# Reading a minibinder interface on a HutD-family protein

The target, a HutD-family protein from Bacillota: MTLTHLTPADYVTTQWSGGATTQLAIAPKGAVYADRDFLWRLSSATVELDESDFTPLPAYDRVISTLRGDMVLAHNGGERLTLHPYEIHDFSGADDTHSWGRCTDFNLMLRRGQCRGCVTAHFPHGTETLALHAGETALLFCGEGSVTLHAGTETLTLAAHESALIGDAPAQLTVEGSAKLMLAQMYR

The starting design, a 67-residue minibinder: MPKYTAEEIARIKALRVITADLIDYFAQPGGSGEAERMRKALLELLAVLDPDDADGSDRVASLRRRR

The predicted pose of the binder on its target:
């Protein structure tokens, strides 16, 4: 098992026409998003435009949510759906996806056929046990509040906007505190 | 600054997708040096079609223009 404490100082932030995109993590280590050959990428973008599109990523499945503010989406000119903070939605990077609303998003990209994954929201108040895919990869992000996590014999405290990247994961993770968390899991 | 018709927007979006698909096609393991040259050329084209993507963003401003 590996356990890496990531803080805002560890993230990579770039500007886009509508705000900033912060890359929390990318795999394999050292991969460059623009090269389109990464296994998975987790990012959070500020969206300061009333309308924007998602970049097409046809080789990737995408998992989208918002940390703050509402997001309205439509795929391929279809029906609109609304995401409230910490609601999770899966879609194909091959879709033509249009977005309305100003928000801070949370997006996992998974290379189709090579990596599966999911994002789940958790709101501990006290102690909570989370099931992980043993031997795989997980990232626990603290959106609000703080938590102390226990993974095997390791202990780590996350403040708001910090994360824990867990490699060769245990079967379960215990968290203790009061927070709004996003758990990203990446597996074969 | 020019405004695009709905049809022009659809074509630009389709070009972004097609270019990204070709990049992925040429990224297959064991590819030739010619395949890598094609992939690099397509990455340059995508940077023109979607400048925000080249900077590491997975979002792009809508083509609908004010004016």
């Amino acid at each position: 098992m590996t356990l890496t404490h990531l803080t805002p100082a560890d993230y990579v932030t770039t500007q886009w026409s509508g705000g900033a995109t912060t890359q929390l993590a990318i795999a394999p280590k050292g991969a460059v998003y623009a090269d389109r050959d990464f296994l998975w990428r987790l990012s959070s973008a500020t969206v300061e435009l009333d309308e924007s599109d998602f970049t097409p990523l046809p080789a990737y499945d995408r998992v989208i949510s918002t940390l703050r503010g509402d997001m309205v989406l439509a795929h391929n000119g279809g029906e609109r759906l609304t995401l409230h903070p910490y609601e999770i939605h899966d879609f194909s990077g091959a879709d033509d996806t249009h977005s309305w609303g100003r928000c801070t998003d949370f997006n996992l990209m998974l290379r189709r056929g090579q990596c599966r994954g999911c994002v789940t929201a958790h709101f501990p108040h006290g102690t909570e046990t989370l099931a992980l895919h043993a031997g795989e990869t997980a990232l626990l992000f603290c959106g609000e509040g703080s938590v102390t996590l226990h993974a095997g014999t390791e202990t780590l405290t996350l403040a708001a906007h910090e994360s824990a990247l867990i490699g060769d994961a245990p079967a379960q993770l215990t968290v203790e505190g009061s927070a709004k968390l996003m758990l990203a899991q990446m597996y074969r | 600054m020019p405004k695009y018709t709905a049809e022009e927007i659809a074509r630009i979006k389709a070009l972004r997708v097609i270019t990204a698909d070709l990049i992925d096609y040429f990224a297959q393991p064991g590819g030739s040096g010619e395949a890598e040259r094609m992939r690099k050329a397509l990455l340059e084209l995508l940077a023109v079609l979607d400048p925000d993507d080249a900077d590491g963003s997975d979002r792009v401003a809508s083509l609908r223009r004010r004016r």

The site is built largely from strands and loops. The target offers aromatic side chains (W16, Y33, F54), positive charges (R36, R41, R62), negative charges (D35, D53, D105) and a loop carrying P56 and P58. The binder meets it with three helices and a C-terminal loop.

Structures and outcomes here are all computed, and no experiment backs them. Each mutant is compared with the running best, initially the starting design.

## 1. D52P

Binder D52, in helix 3, rests against target W16 and S17 and hydrogen-bonds to the side chain and backbone of S17. Proline here is disfavored by the calculation. The mutant has no reliable pose, but proline cannot make aspartate's side-chain hydrogen bonds and may also distort the helix.

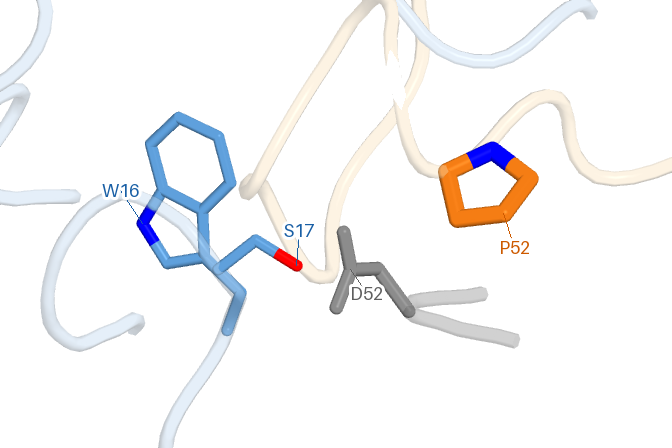
D52P laid onto the earlier pose, with the old side chain gray, the new one orange, and target W16 and S17 blue. Each close-up shows one of several predicted models, with close polar atoms joined by dashes; the text follows the consensus of the predictions, so the two can differ.

## 2. L63V

Binder L63, in the C-terminal loop, only grazes target D53. With valine, predicted binding is essentially unchanged, and leucine stays. V63 makes no lasting contact with the target, which suggests that this side chain contributes little.

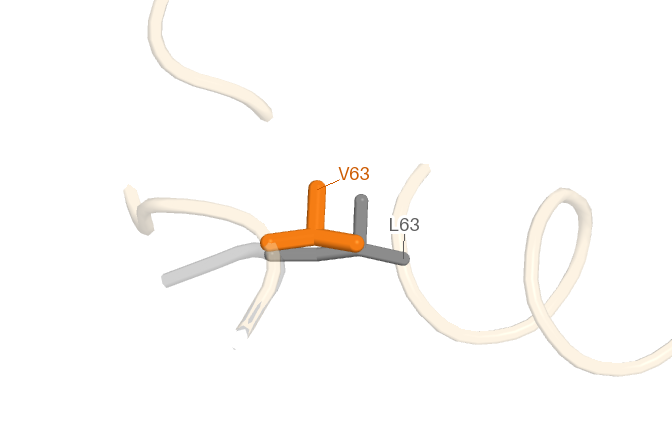
L63V, with no target residue near enough to draw.

## 3. R59Y

Binder loop residue R59 lies against target W16, V47 and F54, hydrogen-bonds to S52 and S99, and forms a salt bridge with D105. Its backbone bonds to target T55. Tyrosine makes predicted binding far weaker, and the mutant cannot be placed with confidence. An aromatic ring could offer packing, but probably cannot replace arginine's charge and spread of hydrogen bond donors.

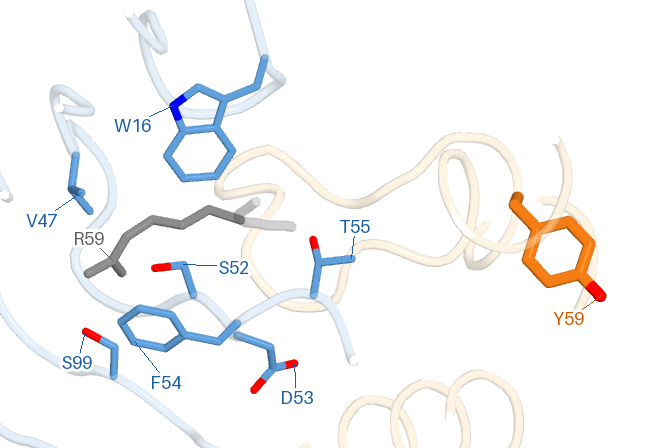
R59Y laid onto the earlier pose, among target residues including W16, V47, F54 and S99.

## 4. R59E

This swap reverses the charge of binder R59, the partner of target D105. The calculation strongly disfavors it. No dependable pose emerges, though a carboxylate would be expected to repel D105 and could not donate arginine's hydrogen bonds.

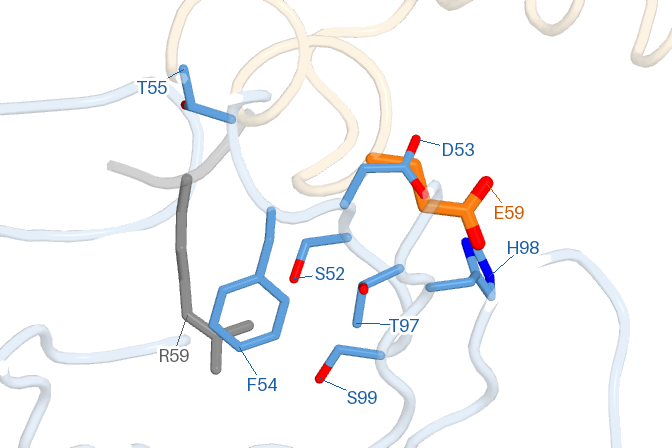
R59E laid onto the earlier pose, near target S52, F54, T55 and S99.

## 5. D21Y

Binder D21, in helix 1, sits against target P58. Predicted binding is stronger with tyrosine, and this mutant becomes the running best. Y21 touches the same proline, whose nonpolar ring likely suits an aromatic face better than a carboxylate. Contacts also shift at binder D58 and R59, so the effect may not be purely local.

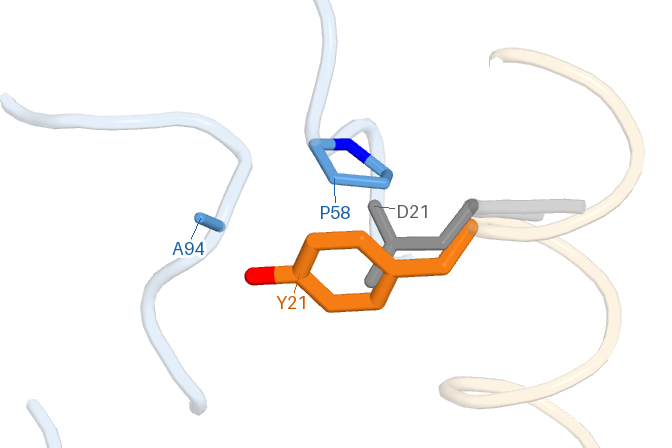
D21Y beside target P58 and A94.

## 6. G56H

Binder G56, just after helix 3, hydrogen-bonds through its backbone to target R41. Histidine is disfavored by the calculation. H56 keeps that bond and adds packing against target Y33, so the contacts do not explain the decline. The loop may need backbone angles that glycine adopts most easily.

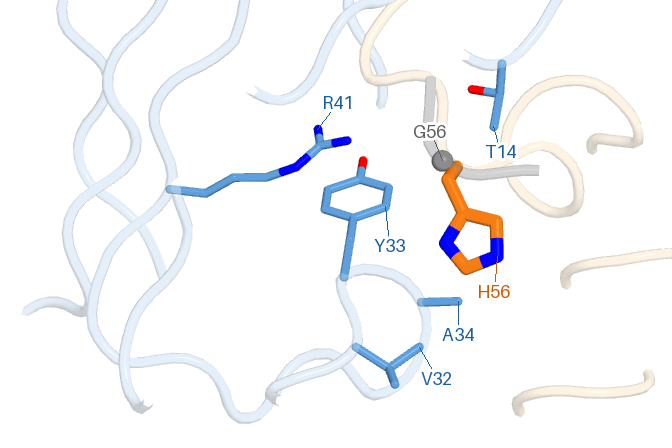
G56H with target T14, Y33, A34 and R41.

## 7. S57M

Binder loop residue S57 touches target W16 and hydrogen-bonds to T21. The methionine mutant has weaker predicted binding. M57 still meets W16 and makes backbone bonds to target Y33 and T55, but the T21 bond goes, and binder D52 loses part of its hold on target S17. The longer side chain may be nudging its neighbors out of place.

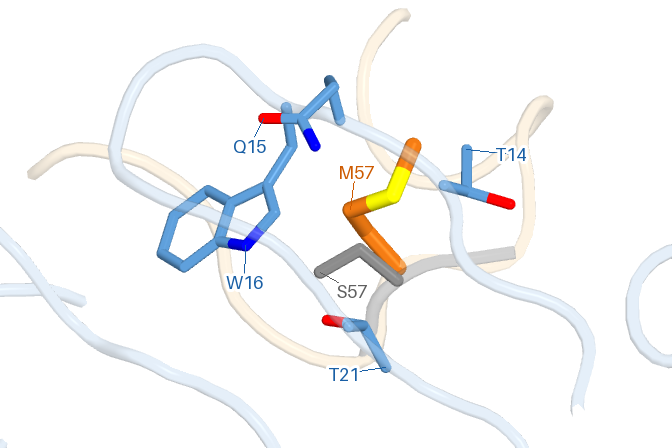
S57M with target T14, Q15, W16 and T21.

## 8. D53F

Binder D53, in helix 3, forms a salt bridge with target R36, hydrogen-bonds to Y33, and leans on Y33 and T55. The calculation finds little difference with phenylalanine, so aspartate remains. F53 lies against target Y33, A34, R36 and T55, while binder D24 takes up a salt bridge with R36. These gains plausibly offset the lost polar contacts.

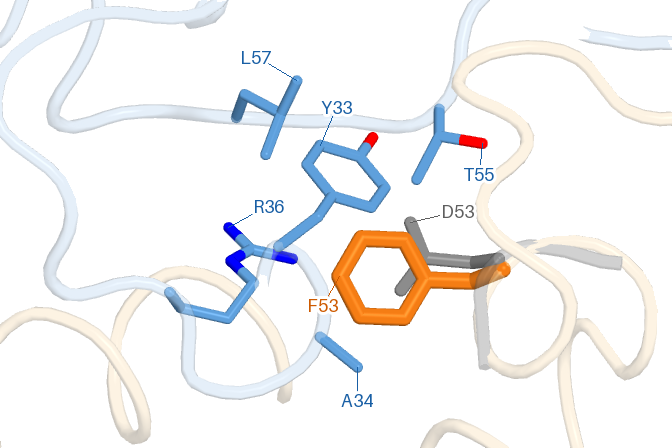
D53F among target Y33, A34, R36 and T55.

## 9. R59L

In the running best, binder R59 still combines packing against target W16, V47 and F54 with polar bonds to S52, S99 and D105. Leucine weakens predicted binding. L59 finds no stable partner, the pose shifts, and binder residues 55 to 57 lose contacts. Taken with tyrosine and glutamate, this suggests that the pocket wants arginine's combination of reach, positive charge and hydrogen bonding.

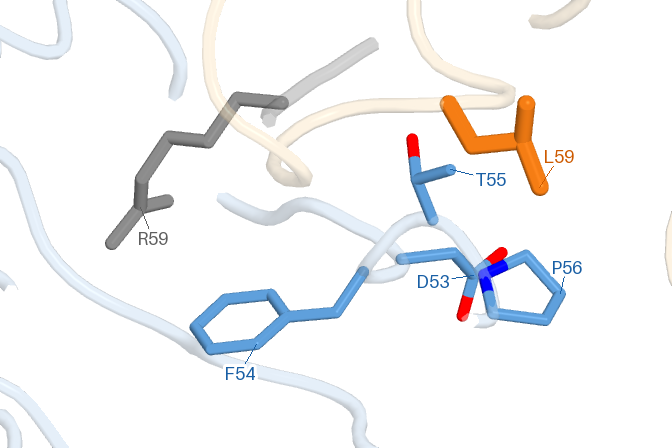
R59L with the old binder laid onto the new pose, near target D53, F54, T55 and P56.

## 10. G56D

This swap puts an acid at binder G56, whose backbone bonds to target R41. Predicted binding is far weaker, and the modelled pose is uncertain. A nearby arginine is evidently no guarantee that an acid will fit. Since histidine is also disfavored, glycine's small size or flexibility is probably what matters.

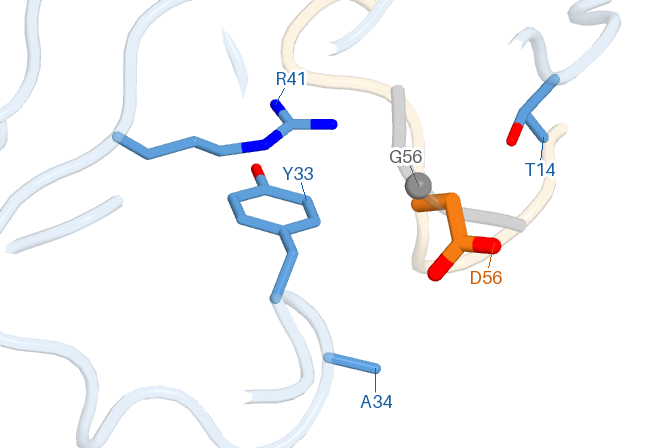
G56D with target T14, Y33, A34 and R41.

## 11. I23M

Binder I23, in helix 1, rests on target R36. Methionine leaves predicted binding about level and is not carried forward. M23 touches the same arginine, and contacts gained elsewhere bring no clear benefit. Either nonpolar side chain seems adequate here.

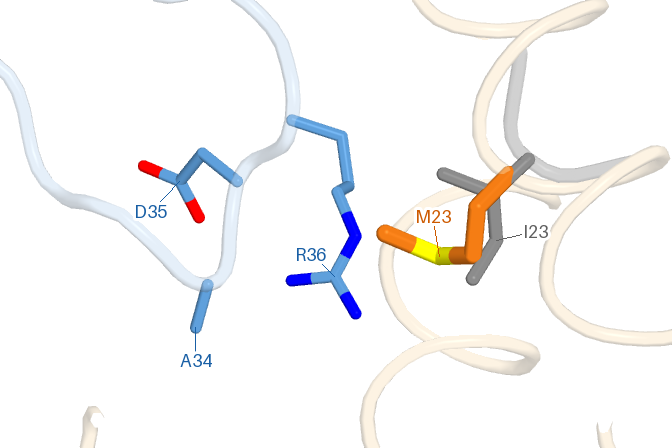
I23M beside target A34, D35 and R36.

## 12. D55Q

Binder D55, at the end of helix 3, makes a backbone hydrogen bond to target T14. Glutamine is strongly favored by the calculation and joins Y21 in the running best.

Q55 keeps the same bond, while its neighbors rearrange. Binder S57, D58 and R59 gain hydrogen bonds to target Y33, S43 and T55, respectively. Binder D53 loses its bond to target Y33, and binder S57 its bond to T21. These trades do not clearly explain so large a gain. Removing a charge from a stretch crowded with acids may help the loop settle.

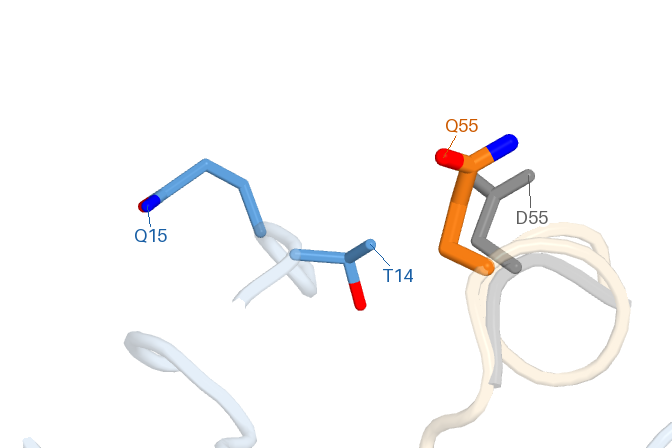
D55Q beside target T14 and Q15.

## 13. S62P

Binder loop residue S62 only brushes target E51, S52, D53 and H98. Proline strengthens predicted binding, so the running best now carries it with Y21 and Q55. P62 packs against target E51, although binder R59 loses touch with target V47. Proline's ring may both supply a contact surface and stiffen the loop in a useful shape.

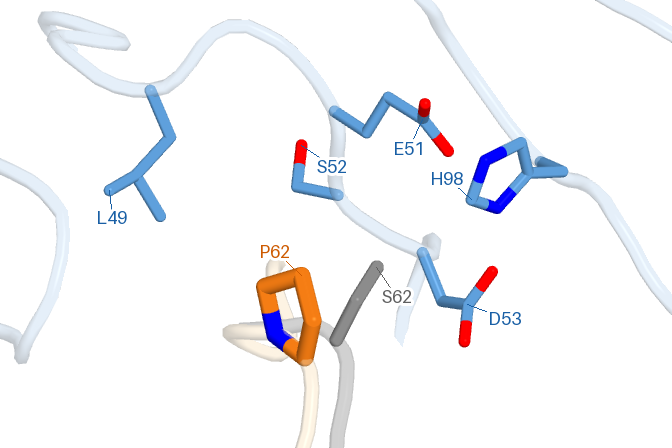
S62P with target L49, E51, S52, D53 and H98.

## 14. V60W

Binder loop residue V60 pairs backbone to backbone with target D53 and nestles against D53 and T55. The calculation disfavors tryptophan. W60 keeps the D53 contacts but loses T55, and binder D58 loses its salt bridge to target R41. The bulky ring probably displaces the loop.

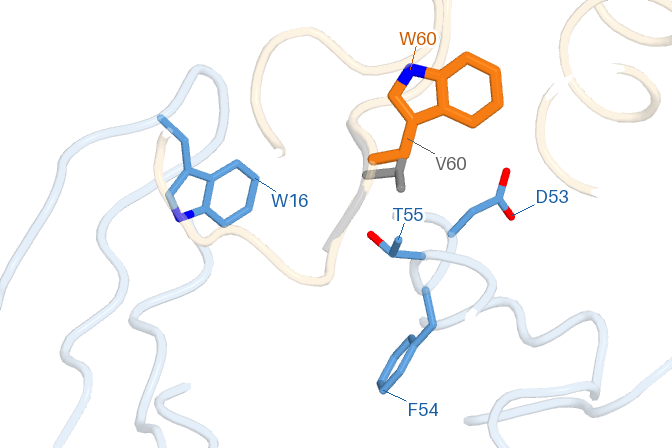
V60W with target W16, D53, F54 and T55.

## 15. L46V

Binder L46, in helix 2, makes only glancing contact with target R36. With valine, predicted binding is weaker. V46 is just as marginal at the interface, so its contacts offer no explanation. Valine's shorter, beta-branched side chain may support the helix or the binder's core less well.

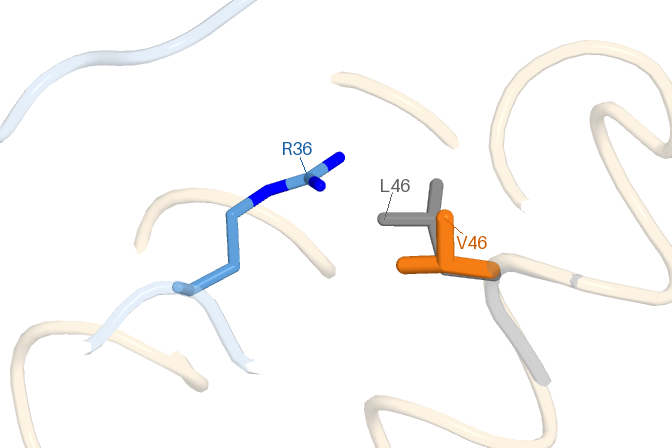
L46V near target R36.

## The overall best design

The best design carries D21Y+D55Q+S62P: MPKYTAEEIARIKALRVITAYLIDYFAQPGGSGEAERMRKALLELLAVLDPDDAQGSDRVAPLRRRR

Its predicted binding is far stronger than that of the start, and its interface is modelled with confidence.

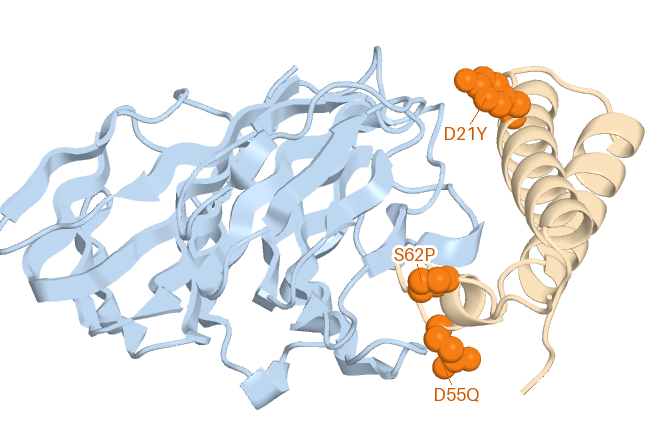
The final complex, with the target pale blue, the binder pale orange, and the side chains of D21Y+D55Q+S62P as orange spheres.

## What this target wants

The predictions favor an interface centered on binder residues 56 to 60. Position 59 calls for arginine, which packs against target W16 and F54 and pairs with D105. Binder D58 bridges to target R41 and R62 and looks central too, although no swap tests it. Around them, the calculation prefers glycine at 56, a small serine at 57 and a compact valine at 60.

Flanking this loop, the preferred binder residues are aspartate at 52 to bond with target S17, neutral glutamine at 55 and proline at 62. Farther away, the predictions favor tyrosine at 21 against target P58, and leucine over valine at 46. Binder positions 23, 53 and 63 tolerate the alternatives tried.

The binder changes to avoid, by these predictions, are replacing R59, adding bulk at 56, 57 or 60, and putting proline at 52.